Rebuilding an antibody surface against a helix-turn-helix antitoxin

Our target today is the Xre-like helix-turn-helix domain of an antitoxin from Reinekea, and the binder is an antibody Fv. Every structure and every ranking I describe came out of a computer model, and none has been tested at the bench. Residues are numbered straight along each chain as shown, not by an antibody scheme.

The target: MVPNGGSGTLQSPVHASAALRWFETMRDRQEWALSVDEQCELLGGIPRRTFQVWKKKALNREPVDLSRDVMERLSLLLGIYKAYQLVTPANRPELAGEWFQTPNDHALFQGQSVKTFLLSRGTMAALYAVRRYLDAARG

The starting antibody: VH: QVQLQESGPGLVAPSQSLSITCTVSGFSHTSKNINWVRQPPGKGLEWLGMINSSGLTFYNSALKSRLSISKDNSKSQVFLKMNSLHTDDTARYYCARLEYDGFDYWGQGTTVTVSS VL: DIVLTQSPASLSASVGETVTITCRASGNVFGFLAWYQQKQGKSPQLLVYYGSKLVDGVPSRFSGSGSGTQYSLKINSLQPDDFGSYYCQHDFILFTFGGGTKLEIK

Modelled complex:
């Protein structure tokens, strides 16, 4: 079952597989434009070869066993994606990926994009900070 | 050329078991995921289950207790078995290949009628 | 389980018209939404996957759109060959079909 925005609910290898399939879509230029190396960094600096094995299994709808740390990071990234959908005007869905990738003047990001902020820090604290920022943006 | 073809019993009595065979050609069924879908007369599509390339099976939760999917790697065949049939199980049964995050090739389907 | 609600259940339209069919999910499917066309007596055919990607060979007058829980299939300039039934399907966690939309010529 896909988590309802909570961490730790991606405990099932079947759910991890589905989340990894979602994460692959974040390579699209109109989404997050992630490279494979950037994906590995967001998941905690995992080896590229290990990530490619997980991706191949997920695309084949095989269950994937992930560590607790990787599962939590993936869950937070899903949560950030869902939060962007909620703050984006319904008739302009392309803005979610655009806002994630463009420089942000909010004090948290100091002129970096949210993408750059997450990649440069590499911590779960940064993921939670972005989540709080997006919750505040909803009002 | 990718092809899937279903073969089944046609007419089956209530309380009996249904067995349908999906025969594939033009691709390896051991490298692709095969799904079963049914369609009662005049009604919509209902997903029944899947067998993935590793042999793991997944089922529609409402029907799980009555369904079994298996495959024979040497004969390019995937099998659907459904136990304890009801007249409501009357439908056209399809097998389909998962590709492109969707079912890209379907068999022509086989009609199964559950009736006394 | 995620439930898909299609609307309308049936629709009459003339050749040359533009129609839109909608699919609402009870939970986020993250763009993993496909559309199928089924002509009477035939097997379903995949038109769109991942919300908006057209299968090779599908005419560009078909377009899929949407995100989250709300998805649509638009058919511009209906042709005689477009009449039949249309189904949405999510494939995020396993698979579920919508109830279908019958598109009839009028």
């Amino acid at each position: 079952m896909v988590p309802n925005g909570g961490s730790g609910t991606l405990q099932s290898p079947v759910h991890a597989s589905a989340a990894l399939r979602w994460f692959e879509t974040m390579r699209d230029r109109q989404e997050w434009a992630l490279s494979v190396d950037e994906q590995c960094e967001l998941l905690g600096g995992i080896p590229r070869r290990t990530f490619q094995v997980w991706k191949k299994k997920a695309l084949n709808r095989e269950p994937v066993d992930l560590s607790r740390d990787v599962m939590e990071r993936l869950s937070l990234l899903l949560g950030i994606y869902k939060a962007y959908q909620l703050v984006t005007p319904a008739n302009r869905p392309e803005l979610a990926g655009e806002w994630f990738q463009t420089p942000n003047d909010h004090a948290l990001f100091q002129g970096q994009s949210v993408k750059t902020f997450l990649l440069s820090r590499g911590t779960m604290a940064a993921l939670y900070a972005v989540r709080r920022y997006l919750d505040a943006a909803r009002g | 050329q990718v092809q899937l073809q279903e073969s089944g019993p046609g007419l089956v009595a209530p309380s009996q078991s249904l067995s349908i065979t999906c025969t594939v050609s033009g691709f390896s069924h051991t490298s692709k995921n095969i799904n079963w879908v049914r369609q009662p007369p005049g009604k919509g599509l209902e997903w029944l289950g899947m067998i993935n390339s590793s042999g793991l099976t997944f089922y529609n939760s409402a029907l799980k207790s009555r369904l079994s999917i298996s495959k024979d790697n040497s004969k390019s065949q995937v099998f659907l078995k459904m136990n304890s049939l009801h007249t409501d199980d009357t439908a056209r049964y399809y097998c389909a290949r998962l590709e492109y995050d969707g079912f890209d090739y379907w068999g022509q389907g086989t009609t199964v009628t559950v009736s006394s | 389980d995620i439930v898909l609600t299609q609307s309308p259940a049936s629709l009459s339209a003339s050749v040359g018209e533009t129609v839109t069919i909608t699919c609402r999910a009870s939970g986020n499917v993250f763009g993993f939404l496909a559309w199928y066309q089924q002509k009477q007596g035939k097997s379903p055919q995949l038109l769109v996957y991942y919300g908006s990607k057209l299968v090779d060979g599908v005419p560009s007058r078909f377009s899929g759109s949407g995100s989250g829980t709300q998805y649509s299939l638009k058919i511009n300039s209906l042709q005689p060959d477009d009449f039949g039934s249309y189904y949405c399907q999510h494939d995020f966690i396993l698979f579920t079909f919508g109830g279908g939309t019958k598109l009839e010529i009028k």

The first mutant combined heavy-chain N33W with light-chain F32L/F95I. Within the binder, this change was predicted to decrease affinity for the target, so the starting design stayed in place. Heavy-chain N33, in CDR-H1, had hydrogen-bonded to the backbone of target N60. In the light chain, F32 in CDR-L1 had packed against target R21, W22 and T25, and F95 in CDR-L3 against target R61. The model could not place the replacements reliably, so there are no new contacts to read. One plausible reason is that tryptophan was too bulky for the space asparagine had filled, but the three substitutions were never separated.

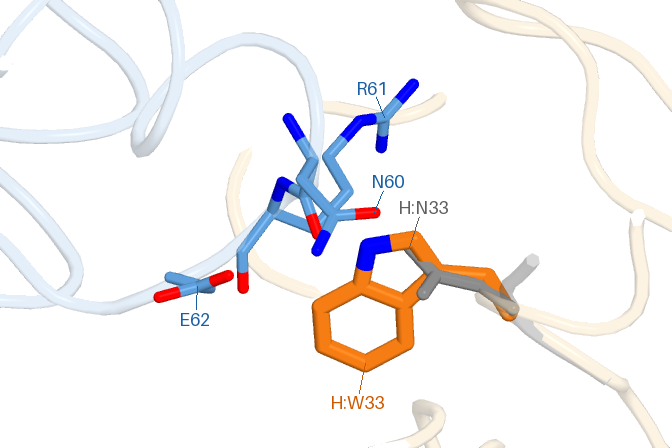
Heavy-chain N33W laid onto the earlier design's pose, with the old side chain in gray, the new one in orange and target residues N60, R61 and E62 in blue. Only one of the repeated predictions is pictured each time, with dashes for its possible hydrogen bonds; the text counts only contacts that most of the models share.

Next came light-chain F30V/I93V. The effect on binding was predicted to be strongly favorable, and both substitutions were carried forward. In CDR-L1, F30 had packed on target W22, L78, Y81 and K82; V30 kept all of those but L78. In CDR-L3, V93 still packed on target H15, as I93 had. Light-chain N28 now packed on target K82, while heavy-chain D101 and light-chain D91 lost their salt bridges with target R21. On paper that is not an obvious improvement, and the contacts do not explain the size of the gain.

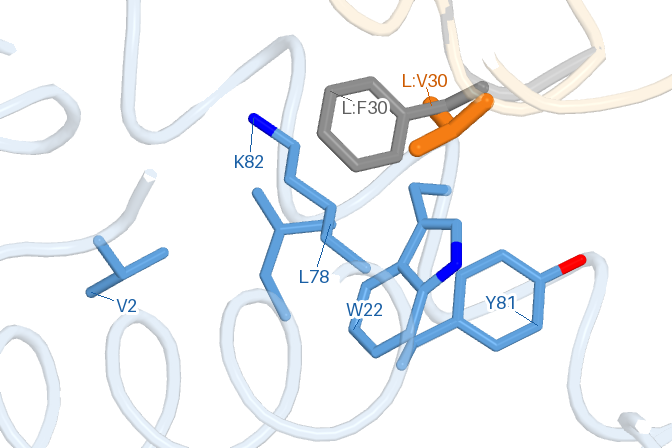
Light-chain F30V beside target residues V2, W22, L78, Y81 and K82.

The third mutant carried heavy-chain N33I/Y100K. With it, the binder likely ranked above the best design so far, and it took over that place. In CDR-H1, I33 gave up N33's hydrogen bond to the N60 backbone and packed on target N60 and R61 instead. In CDR-H3, Y100 had made only marginal contact with target R61; K100 hydrogen-bonded to R61 through its own backbone, so its side chain earns no obvious credit. Nearby, heavy-chain N52 and S53 gained hydrogen bonds to N60, though D101 lost its salt bridge with R61. The gain may reflect a better fit around N60, but the pair was not split.

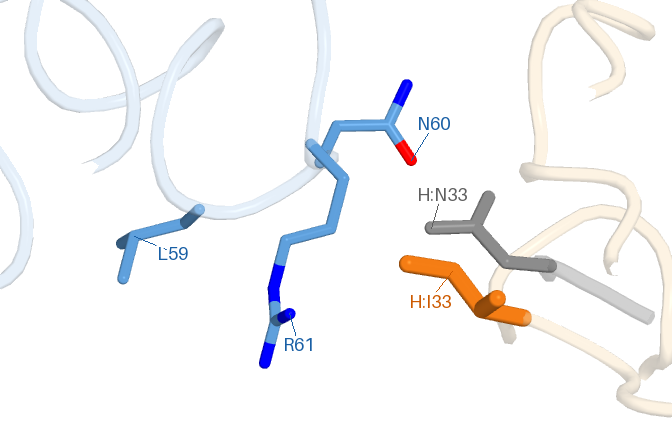
Heavy-chain N33I beside target residues L59, N60 and R61.

Then we had light-chain G31N/F92W. Scored against the target, this variant showed a predicted gain in affinity, and it became the new best design. Glycine has no side chain to offer, and G31 in CDR-L1 had made no steady contact. N31 hydrogen-bonded to target Y81 and Q85. In CDR-L3, F92 had packed on target A18; W92 kept that and reached target W22 and L78, while losing a backbone hydrogen bond to R21. The larger aromatic surface probably helped on this greasy patch, although N31 arrived with it.

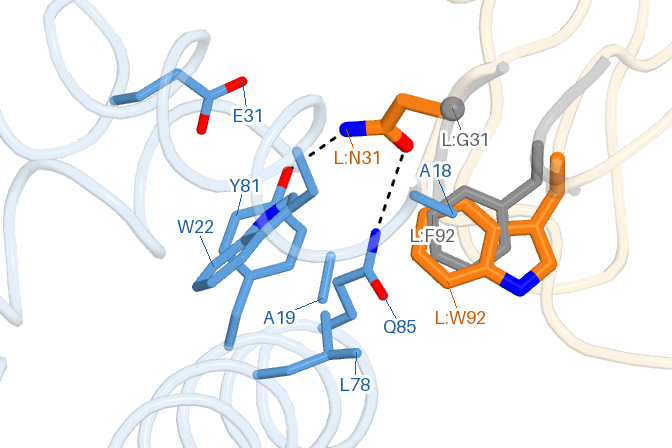
Light-chain F92W and G31N beside target residues A18, A19, W22, E31, L78, Y81 and Q85.

The next mutant put three substitutions into CDR-L1: light-chain N28E/N31D/F32V. Within the binder, this change was predicted to decrease affinity for the target by a wide margin, and it was dropped. E28 still packed on target K82. D31 kept a hydrogen bond to target Y81 but lost the one to Q85, and its negative charge sat close to target E31. F32 had packed on target R21 and W22, whereas V32 held no steady contact. Repulsion between like charges and the missing aromatic ring could both have contributed; we cannot apportion the loss.

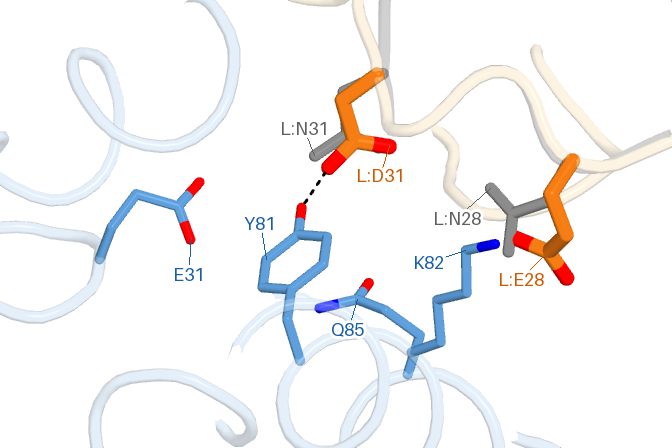
Light-chain N31D and N28E beside target residues E31, Y81, K82 and Q85.

After that came heavy-chain S53T with light-chain N31T. The effect on binding was predicted to be about neutral, and the best design so far was kept. In CDR-H2, T53 preserved the hydrogen bonds S53 made to target N60, through backbone and side chain, and added some packing there. In CDR-L1, T31 made only glancing contact with target Y81 and Q85, where N31 had hydrogen-bonded to both. So those bonds may matter less than they look, unless the threonine at 53 made up for them.

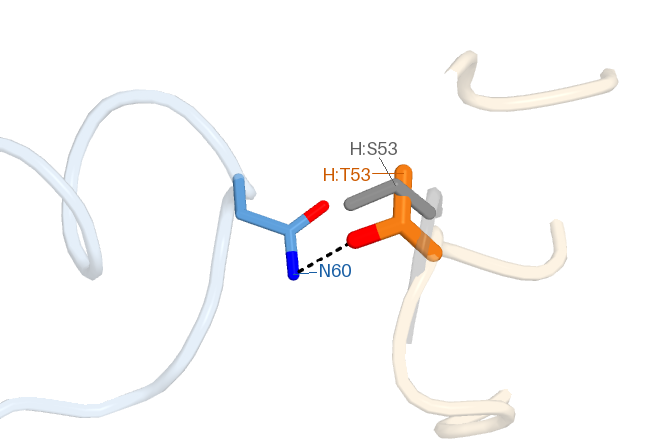
Heavy-chain S53T beside target residue N60.

The next mutant joined heavy-chain L56I/F58Y to light-chain F32Y. With these, the binder likely ranked above the best design so far, and all three were carried forward. In CDR-H2, L56 had packed on target P63 and I56 packed on target E62 instead; F58 had also packed on P63, while Y58 hydrogen-bonded to the backbone of target R61. In CDR-L1, Y32 stayed packed on target W22 and gained hydrogen bonds to T25 and the R21 backbone. Tyrosine keeps an aromatic ring and adds a polar hydroxyl, which could suit both spots, but no single substitution can claim the gain.

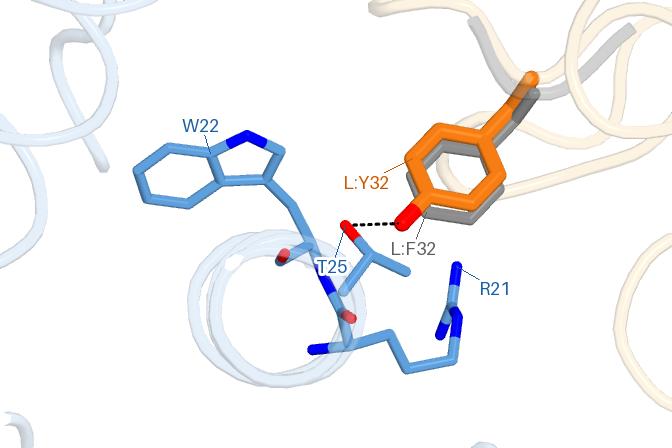
Light-chain F32Y beside target residues R21, W22 and T25.

Now to CDR-L3, with light-chain D91R/V93I. Scored against the target, this variant showed a large predicted loss in affinity, and it was set aside. D91 had held target R61 with a salt bridge and a backbone hydrogen bond, while V93 only grazed its surroundings, from V14 to R61. Neither new side chain could be placed with confidence. The likely problem is charge: an arginine here replaces an attractive partner for target R61 with a repulsive one.

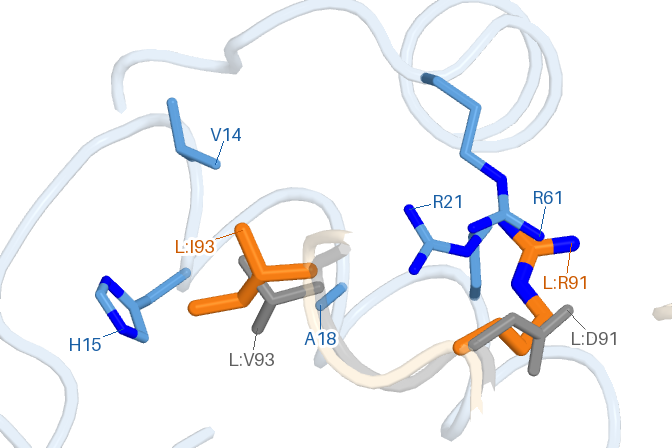
Light-chain V93I and D91R laid onto the earlier design's pose, beside target residues V14, H15, A18, R21 and R61.

The next mutant was light-chain Y32L/V93Y. Within the binder, this change was predicted to decrease affinity for the target, so neither substitution was kept. L32 packed on target R21 but lost Y32's packing on W22 and its hydrogen bonds to T25 and the R21 backbone. Y93 packed on target V14, a contact V93 had not made firmly. Leucine is greasy but not aromatic, and that may be why it could not stand in for tyrosine.

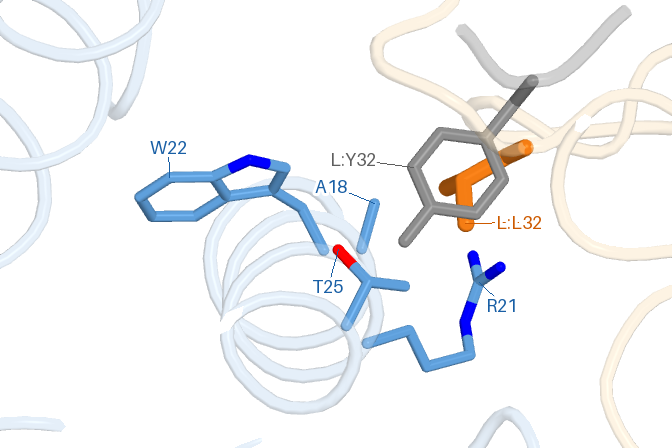
Light-chain Y32L beside target residues A18, R21, W22 and T25.

Light-chain Y32F/F95L followed. The effect on binding was predicted to be roughly neutral, and the best design so far stayed. F32 lost the hydrogen bonds of Y32 but packed on target R21, W22 and T25. In CDR-L3, F95 had barely met target R61, and L95 held nothing steady. The aromatic ring at 32 seems to count for more than its hydroxyl.

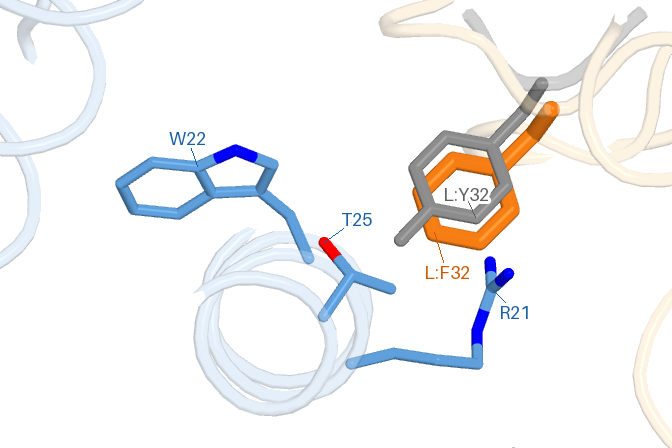
Light-chain Y32F beside target residues R21, W22 and T25.

Back to the heavy chain, with I33Y/L98S. With these, the binder likely ranked far below the best design so far, and they were discarded. In CDR-H1, Y33 hydrogen-bonded to the backbone of target L59 and still packed on N60, but gave up I33's packing on R61. In CDR-H3, L98 had made slight contact with R61, and S98 made none that lasted. The whole pose shifted, and heavy-chain S53 lost its backbone hydrogen bond to N60. Perhaps tyrosine was too large for this site, though L98S came along with it.

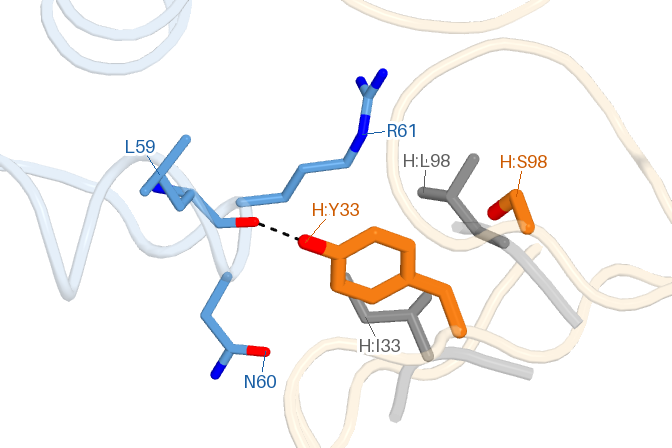
Heavy-chain I33Y and L98S beside target residues L59, N60 and R61.

Next was light-chain V30L/Y32F, both in CDR-L1. Scored against the target, this variant showed essentially no predicted change in affinity, and it was not adopted. L30 packed on target W22 and Y81, as V30 did, and also on L78 and K82. F32 again exchanged hydrogen bonds for packing on R21, W22 and T25. The wider contact at 30 brought no visible benefit, and the contacts do not say why.

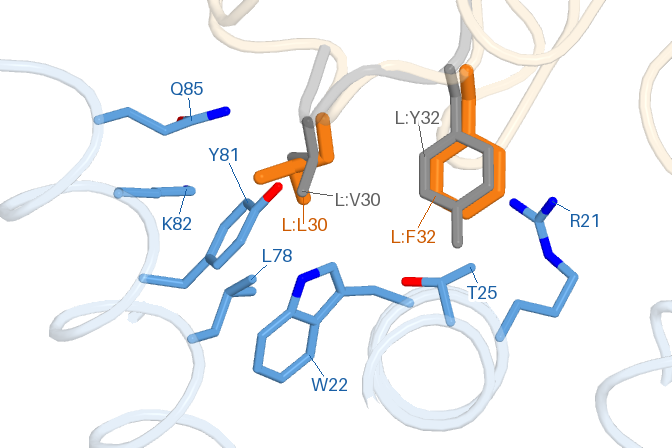
Light-chain V30L and Y32F beside target residues R21, W22, T25, L78, Y81, K82 and Q85.

The mutant after that was light-chain V30P/Y32W/Y50P. Within the binder, this change was predicted to decrease affinity for the target severely, and it was rejected. P30 still packed on target W22 and Y81, and W32 on R21 and W22. In CDR-L2, however, Y50 had packed on target T25 and hydrogen-bonded to target E31, and P50 did neither steadily. Light-chain K53 also lost its salt bridge with target D28. Proline stiffens a loop, which may have disturbed the neighborhood, but the substitutions were not tested apart.

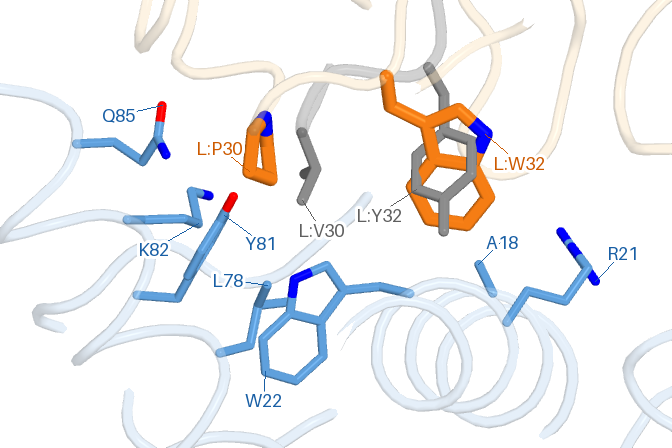
Light-chain V30P and Y32W beside target residues A18, R21, W22, L78, Y81, K82 and Q85.

Then heavy-chain S53T met light-chain Y32F. The effect on binding was predicted to be close to neutral, and the best design so far held. T53 kept the hydrogen bonds to target N60 and added packing, as before. F32 packed on target R21, W22 and T25 without the hydrogen bonds of Y32. Both are modest changes in size and polarity, and the model seemed to tolerate them together.

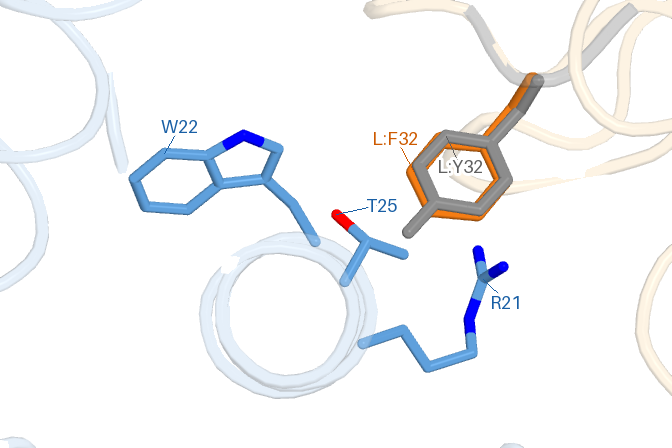
Light-chain Y32F beside target residues R21, W22 and T25.

Light-chain Y50V/V93W came next. With it, the binder likely ranked far below the best design so far, and it went no further. V50 lost the packing on target T25 and the hydrogen bond to E31 that Y50 had supplied. W93 packed on target H15, where V93 had made only loose contact. Valine is too small to replace tyrosine's reach, which may explain part of the loss; the bulk of W93 may explain the rest.

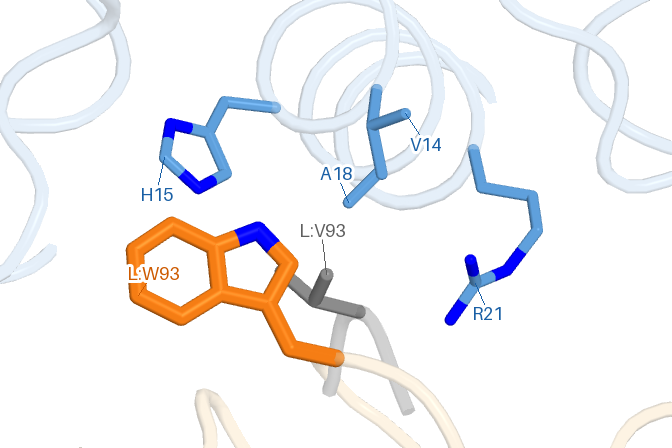
Light-chain V93W beside target residues V14, H15, A18 and R21.

The last mutant paired heavy-chain S54N with light-chain V30F. Scored against the target, this variant showed a predicted loss in affinity, and it was not kept. In CDR-H2, N54 held its hydrogen bond to target E62 but lost the one S54 made to N60. F30 packed on target W22, L78 and Y81, more widely than V30, yet light-chain N28 lost its packing on K82 and N31 its hydrogen bond to Q85. A bulky ring at 30 may crowd its neighbors, but S54N could equally be to blame.

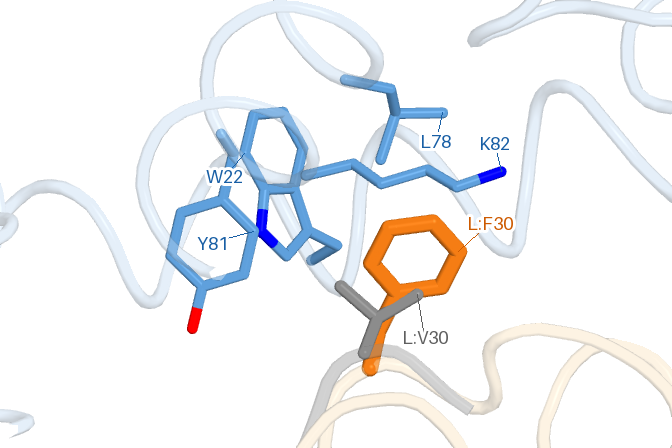
Light-chain V30F beside target residues W22, L78, Y81 and K82.

So the overall best was the mutant that brought in heavy-chain L56I/F58Y and light-chain F32Y, on top of the substitutions kept before it. It was predicted to rank far above the starting antibody.

The final design: VH: QVQLQESGPGLVAPSQSLSITCTVSGFSHTSKIINWVRQPPGKGLEWLGMINSSGITYYNSALKSRLSISKDNSKSQVFLKMNSLHTDDTARYYCARLEKDGFDYWGQGTTVTVSS VL: DIVLTQSPASLSASVGETVTITCRASGNVVNYLAWYQQKQGKSPQLLVYYGSKLVDGVPSRFSGSGSGTQYSLKINSLQPDDFGSYYCQHDWVLFTFGGGTKLEIK

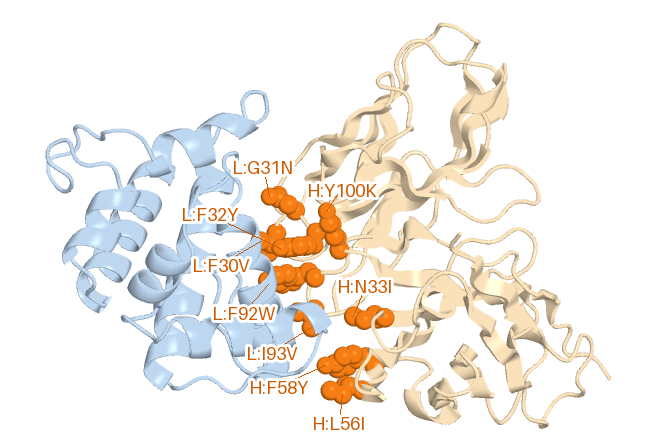
The whole final complex, with the target in pale blue, the binder in pale orange and the side chains that differ from the start as orange spheres.

What, then, does this target want from a binder? The predictions favor an aromatic residue at light-chain 32, beside target R21, W22 and T25. Tyrosine and phenylalanine fared about equally, while every mutant with leucine or valine there did worse; tryptophan was tried only alongside prolines. At light-chain 50 they favor keeping tyrosine against T25, since both mutants that lost it fell far behind. At light-chain 92, tryptophan looks well suited to A18, W22 and L78, though it arrived together with N31.

At light-chain 30, a mid-sized greasy residue seems enough: valine and leucine did well, and phenylalanine sat on the weaker side of both comparisons, always with a second substitution. Valine at light-chain 93 is the safe choice, as the larger side chains all came in losing pairs. At light-chain 91, keep the acid facing R61 and avoid a positive charge. Near target E31, be wary of adding a negative one at light-chain 31, where asparagine and threonine were both acceptable.

On the heavy chain, the predictions favor isoleucine at 33, against N60 and R61, over the tryptophan and tyrosine that were tried. They also favor a small hydroxyl residue at 53, serine or threonine, hydrogen-bonded to N60. Serine at 54 and tyrosine at 58 belong to the best design, but their own contributions were never isolated. The broader lesson is that more contact did not reliably mean a better predicted binder; fit and charge deserve as much attention.